User: The target is bacterial thioredoxin, a small protein that reduces disulfide bonds. Where does this antibody Fv sit on it?

Target: MAIEVTNDSFQETLGANDLVLVDFWAPWCGPCKAMLPRLEELSTKVEGKAVVAKCNVDESPAPAQQYGVRSIPTLILFKKGQAVEQWVGVQEVATLEEKILSHSA

Starting Fv: VH: EVQLVQSGRGLVRPGGSLRLSCAASGFTFSKHLMSWVRQGPGMGLEWVSTITKSGLFIYYVDSVKGRFTISRDNSKDTLFLHMTSLRAEDTAVYYCAKTDEKKEDLLAMDSWGQGTLVTVSS VL: DIVMTQSPSTLSASVGDRVTITCRASQSVDDDLAWYQQKPGKAPKLLMYKASTLQTGVPSRFSGSGSGTEFTLTISSLQTDDFATYYCQKYDDPPFTFGPGTKVEIK

Expert: The site centers on target W28, with G30 and P31 on one side and a surface including D58, E59, P61 and Q65 on the other. Every structure and binding outcome here is computed, not measured. HC and LC mark the antibody's heavy and light chains, each numbered sequentially, and residues without a chain label are the target's.

HC L33, HC T52 and HC Y59 surround W28. HC K53 forms a salt bridge with E59, while HC F57 lies against V57 and the stretch from V69 to I72. LC D92 and LC D93 meet G30 and P31. Each step is compared with the parent, the best design so far.

User: True or false: HC T52->R with LC D32->Q and LC D93->F strengthens predicted binding.

Expert: False; predicted binding gets far weaker. In the parent, HC T52 touches W28, LC D93 touches P31 and LC D32 grazes K33. The variant cannot be placed reliably. Arginine may crowd W28, but no single mutation can be blamed.

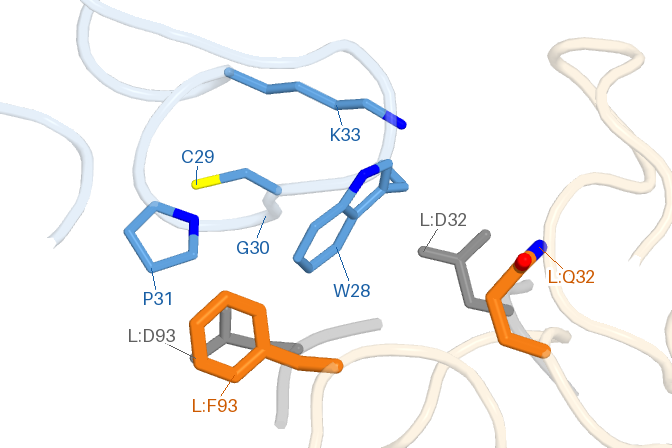
LC D93->F and LC D32->Q near W28, P31 and K33, with old side chains gray, new ones orange and target residues blue. Here and below, any dashes link polar atoms that lie close in one sampled model; some don't hold up in repeat predictions, and the text doesn't count them.

User: Is HC K103->R expected to keep, gain or lose binding?

Expert: Likely to keep it. The CDR-H3 lysine only brushes P27, and arginine retains the charge without finding a lasting partner. Elsewhere, HC K53 gains a salt bridge with D58 and HC L56 reaches A64, to no overall advantage. The parent stays.

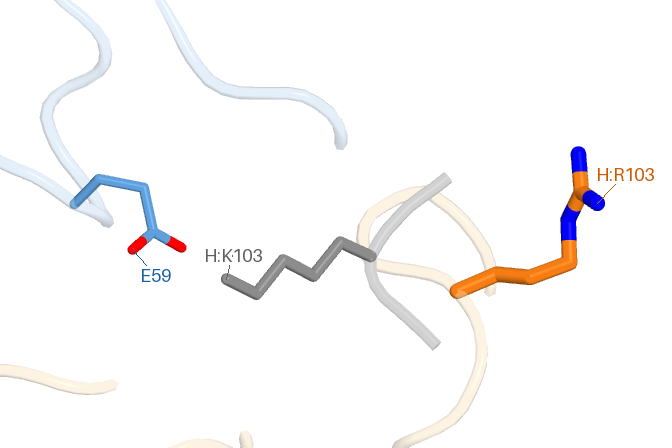
HC K103->R, shown with target E59.

User: What's the predicted effect of HC L33->V with HC T52->S?

Expert: Neutral. Both positions touch W28 before and after. Valine stays hydrophobic and serine keeps a hydroxyl, so this modest trimming seems tolerated. Neither mutation is carried forward.

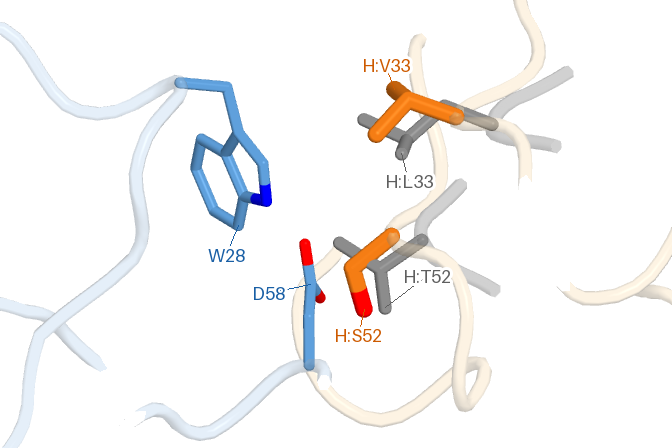
HC T52->S and HC L33->V beside target W28 and D58.

User: True or false: LC D93->Y improves modelled binding.

Expert: False; modelled binding is essentially unchanged. Aspartate rests against P31, whereas tyrosine also covers W28 and C29 and hydrogen-bonds to the I72 backbone. The wider contact brings no benefit, for reasons the structure leaves unclear, and the parent stands.

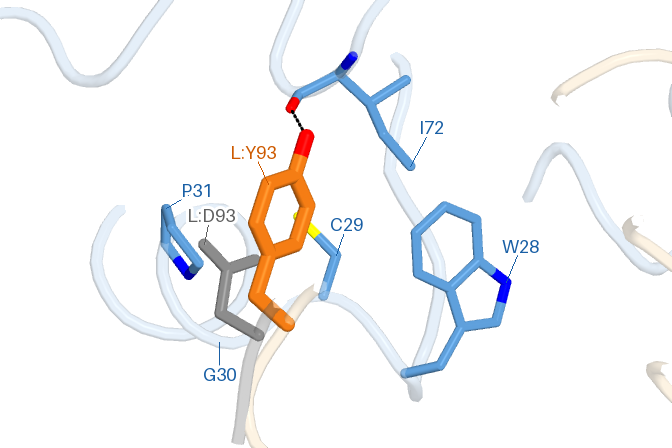
LC D93->Y with target W28, C29, P31 and I72.

User: Should HC L33->W with LC D92->Y keep, gain or lose binding?

Expert: Likely to lose a great deal. The parent has HC L33 against W28 and a backbone hydrogen bond between LC D92 and G30. With both aromatic replacements, no dependable binding arrangement emerges. One or both rings may be too large for these close approaches.

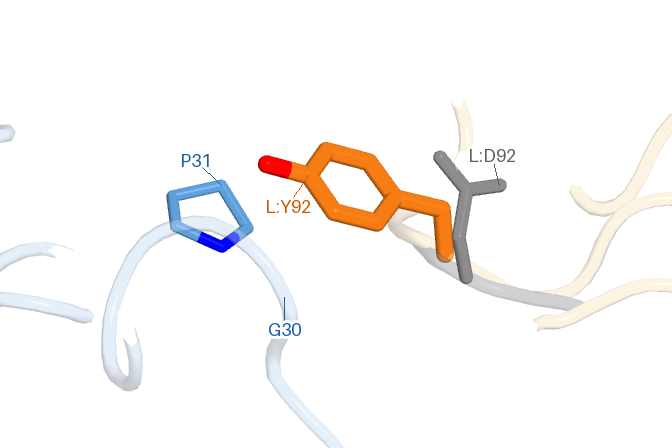
LC D92->Y beside target G30 and P31.

User: What's the computed effect of HC L33->A alone?

Expert: Negative. Leucine leans on W28, and alanine makes no lasting contact. Since valine keeps that contact in the earlier paired step, this position appears to need enough hydrocarbon to reach the tryptophan.

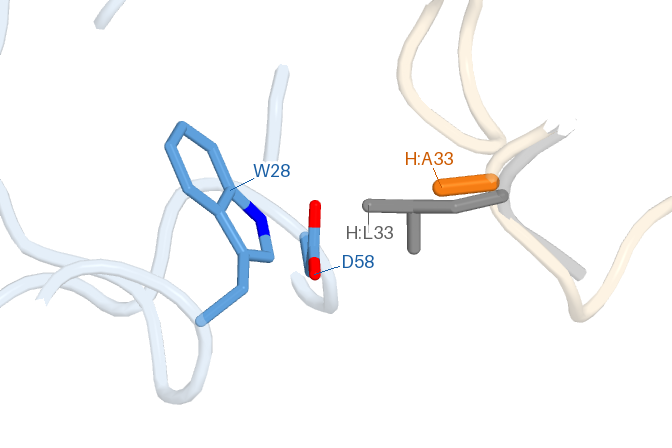
HC L33->A with target W28 and D58.

User: True or false: LC P94->I strengthens predicted binding.

Expert: True, predicted binding improves. This CDR-L3 proline has no consistent target contact, but isoleucine settles against W28, and HC L56 also picks up A64. The branched hydrophobic side chain probably helps bury the tryptophan ring. This variant becomes the parent.

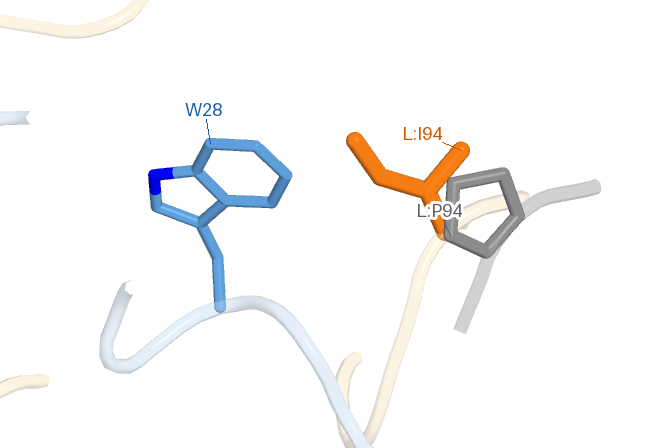
LC P94->I beside target W28.

User: Are HC S54->Y, HC F57->Y and HC L107->W together expected to keep, gain or lose binding?

Expert: Likely to lose it, by a wide margin. In the parent, HC S54 meets P61, HC L107 meets W28, and HC F57 spans W28, V57 and V69 through I72. The variant has no trustworthy placement. Every replacement adds bulk, so crowding is plausible, though its source is unresolved.

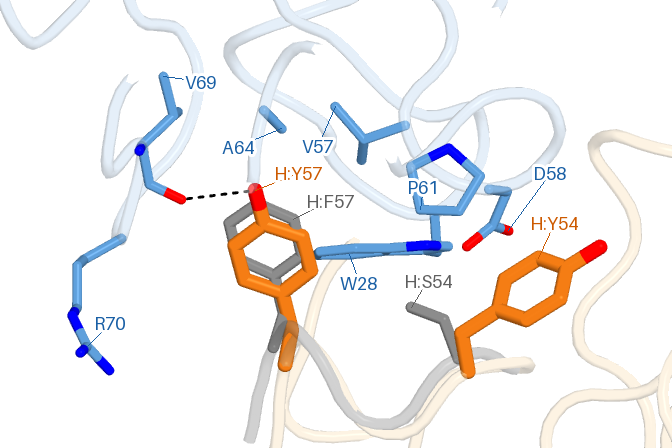
HC F57->Y and HC S54->Y among target W28, V57, P61 and R70.

User: How do HC L56->Q and LC I94->P affect predicted binding?

Expert: Negatively, and strongly so. Glutamine keeps the leucine's contact with Q65 but gives up P61 and A64. The restored proline only skims W28, and HC L107 loses that residue too. Undoing the earlier gain probably explains part of the drop, and lost hydrophobic contact at HC 56 may add to it.

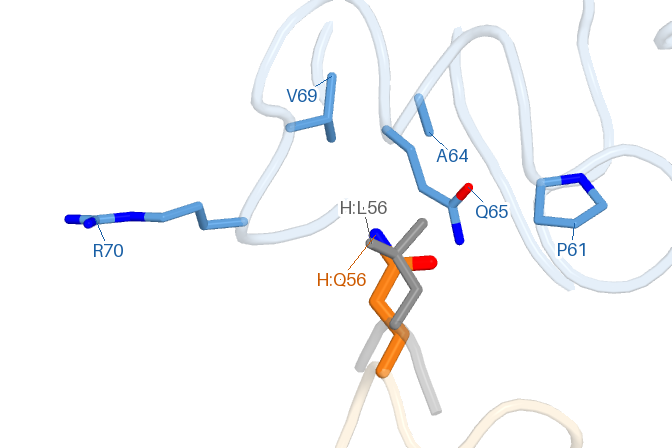
HC L56->Q near target P61, A64 and Q65.

User: True or false: LC D93->Q strengthens computed binding.

Expert: False; computed binding is about the same. In this parent, the aspartate touches G30 and hydrogen-bonds to its backbone. Glutamine does both, suggesting that the charge is dispensable. New backbone hydrogen bonds form nearby while HC L56 loses A64, and the parent is retained.

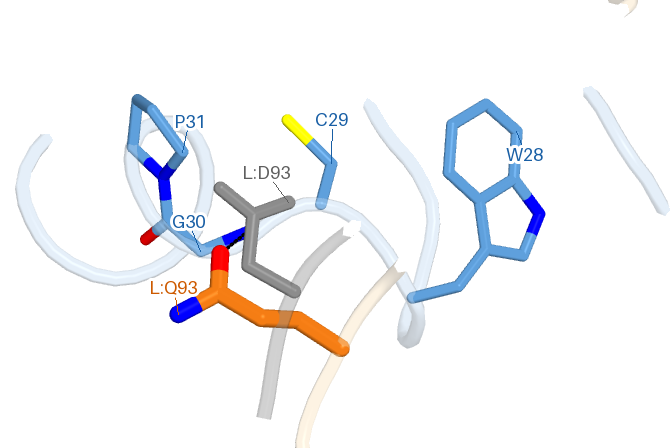
LC D93->Q beside target W28 through P31.

User: Would HC L56->R, HC F57->W and HC L107->A be expected to keep, gain or lose binding?

Expert: Likely to lose binding. Arginine keeps Q65 but trades P61 and A64 for a hydrogen bond to the V69 backbone. Tryptophan holds W28 and V57 but leaves V69 through I72, and alanine drops the leucine's contact with W28. Gains elsewhere, including HC E104 against W25, apparently cannot repay the lost packing.

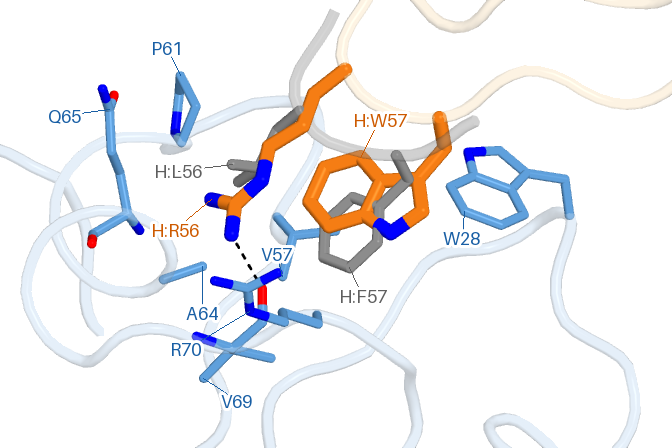
HC F57->W and HC L56->R with target W28, V57, Q65 and V69.

User: What's the predicted effect of HC L33->V, HC S54->N and HC Y59->W?

Expert: Strongly negative. HC L33 and HC Y59 flank W28 in the parent, and HC S54 touches P61, but the variant's position is too uncertain to read contacts from. Valine is tolerated in an earlier step, which casts suspicion on the two enlargements without isolating either.

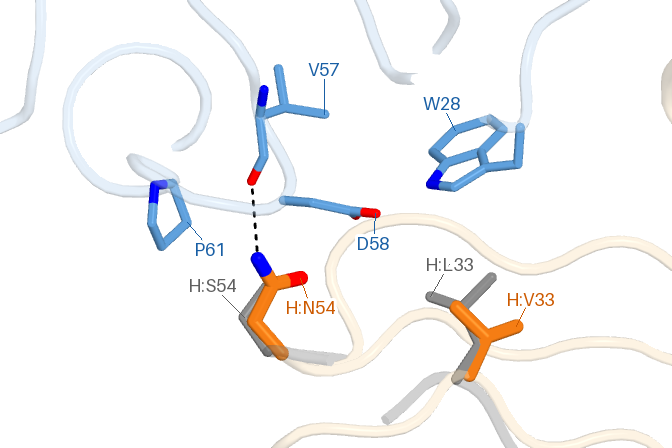
HC S54->N and HC L33->V near target W28, D58 and P61.

User: True or false: HC Y59->M, HC D105->E and LC D32->E together strengthen modelled binding.

Expert: True, modelled binding improves. Methionine takes over the tyrosine's contact with W28, while HC E105 meets P27 more faintly than the aspartate does. At LC 32, the longer glutamate turns a glancing approach to K33 into a salt bridge. Elsewhere, HC E104 reaches W25 and the LC D92 backbone bonds to K33, though contacts with A64 and V69 fade. The salt bridge is a plausible contributor, but the credit belongs to the group, and all three enter the new parent.

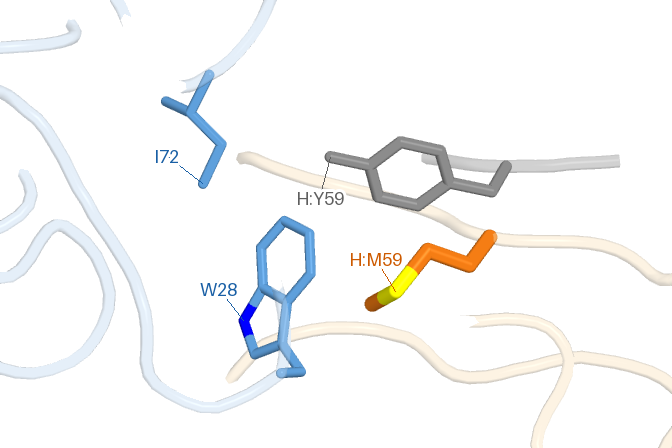
HC Y59->M with target W28 and I72.

User: Is LC D93->E likely to keep, gain or lose binding?

Expert: Likely to lose binding. Glutamate still touches G30 but lacks the aspartate's hydrogen bond to its backbone. Length alone seems an unlikely cause, because the similarly sized glutamine preserves that bond. How the polar group meets the backbone probably matters more.

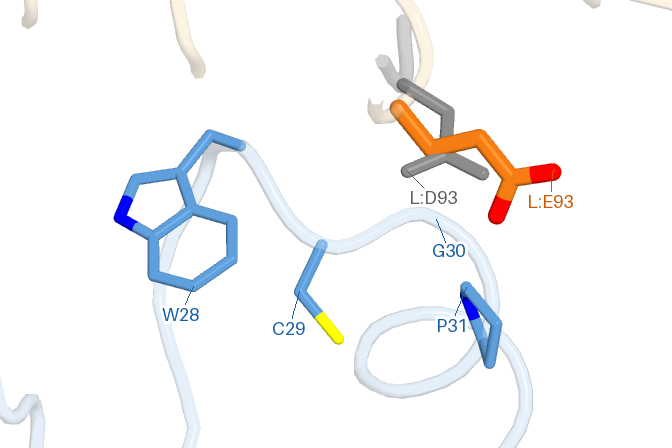
LC D93->E next to target G30 and P31.

User: What's the computed effect of HC K103->D with HC A108->G?

Expert: Positive, and by a lot. Neither CDR-H3 position holds the target before or after, so direct contacts do not explain it. Elsewhere, HC E104 gains a hydrogen bond to N56 and HC K53 settles against D58, while HC F57 loses I72. The charge reversal or the flexible glycine may let the loop sit differently. Both mutations join the parent.

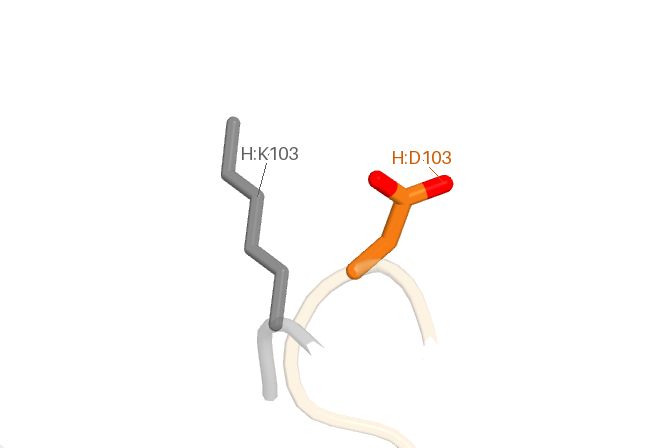
HC K103->D, with no target residue near enough to be drawn.

User: True or false: HC T52->I, HC L56->N and HC E101->D improve predicted binding.

Expert: False; predicted binding gets much weaker. Isoleucine retains the threonine's contact with W28, but HC M59 loses its own. Asparagine abandons P61 and scarcely reaches Q65. The shorter acid at HC 101 clears D58 yet remains near the like-charged E59. Poorer hydrophobic packing is a reasonable reading of the combined loss.

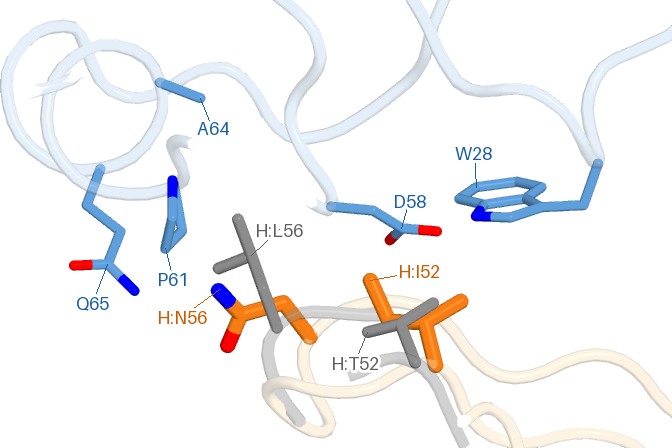
HC L56->N and HC T52->I with target W28, P61 and Q65.

User: Should HC L33->H, HC L56->F and HC E104->I keep, gain or lose binding?

Expert: Likely to lose it heavily. Histidine leaves W28 and hydrogen-bonds to D58. Phenylalanine keeps Q65 and spreads onto A64, V69 and R70 at the expense of P61. Isoleucine stays against W25 but cannot make the glutamate's hydrogen bond to N56, and HC L106 loses P27. The new contacts seem poor substitutes, even with a repulsion from E4 removed.

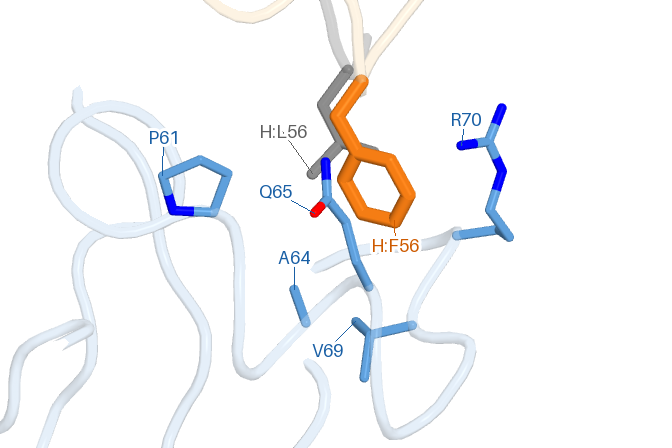
HC L56->F among target P61, A64, Q65, V69 and R70.

User: What's the predicted effect of HC L33->I with LC D93->G?

Expert: Negative. Isoleucine maintains the leucine's contact with W28. Glycine loses the hydrogen bond to G30 and only grazes W28 through G30, while LC F96 slips off W28. That points toward the LC mutation, although this step does not separate the two.

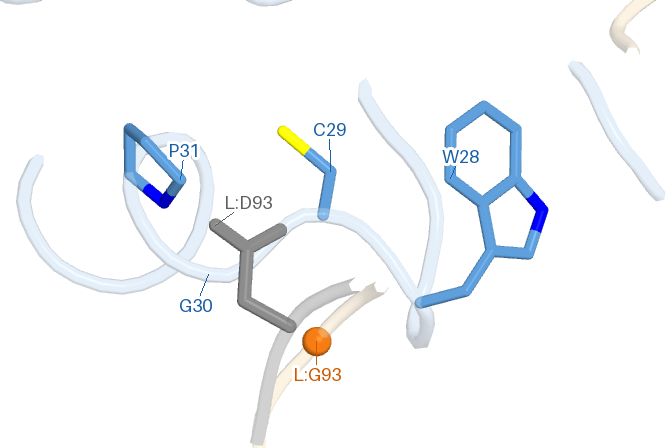
LC D93->G beside target W28, C29 and G30.

User: Which design comes out best overall?

Expert: The one carrying HC Y59->M, HC K103->D, HC D105->E, HC A108->G, LC D32->E and LC P94->I. It is predicted to bind far better than the starting Fv, and its interface is modelled with confidence.

Final Fv: VH: EVQLVQSGRGLVRPGGSLRLSCAASGFTFSKHLMSWVRQGPGMGLEWVSTITKSGLFIMYVDSVKGRFTISRDNSKDTLFLHMTSLRAEDTAVYYCAKTDEKDEELLGMDSWGQGTLVTVSS VL: DIVMTQSPSTLSASVGDRVTITCRASQSVDDELAWYQQKPGKAPKLLMYKASTLQTGVPSRFSGSGSGTEFTLTISSLQTDDFATYYCQKYDDIPFTFGPGTKVEIK

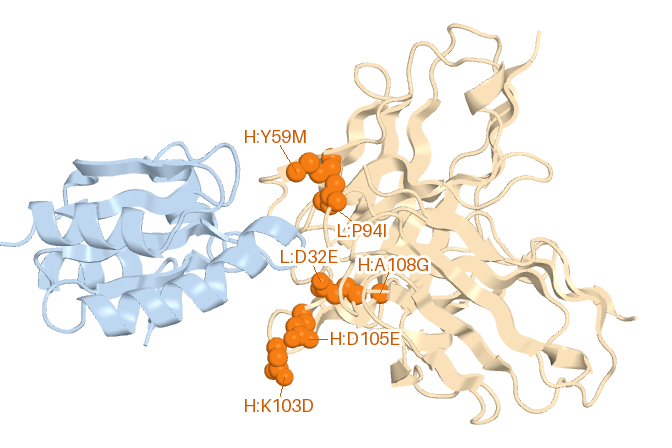
The whole final complex, with the target pale blue, the binder pale orange and side chains that differ from the start as orange spheres.

User: What does this target want from a binder?

Expert: The predictions favor a largely hydrophobic enclosure for W28, built from HC L33, HC T52, HC F57, HC M59, HC L106 and LC F96. A medium aliphatic side chain suits HC 33, a small hydroxyl-bearing one HC 52, and phenylalanine HC 57. Isoleucine at LC 94, which ends up in a backbone hydrogen bond with W28, is the only gain traced to a single mutation. Beside P61 and Q65, the favored design keeps a small HC S54 and an aliphatic HC L56.

Around that core, the predictions favor well-placed polar groups: HC K53 paired with E59, LC E32 paired with K33, and HC E104 bonded to N56. LC D92 bonds to G30 through its backbone, and aspartate or glutamine at LC 93 holds G30 as well. HC D103 and HC G108 are favored as a pair, apparently acting indirectly.

They disfavor alanine at HC 33, glutamate at LC 93, and combinations that replace HC L56 or add several bulky side chains around the site. Extra contacts alone do not ensure better predicted binding, especially when they cost coverage of W28 or P61.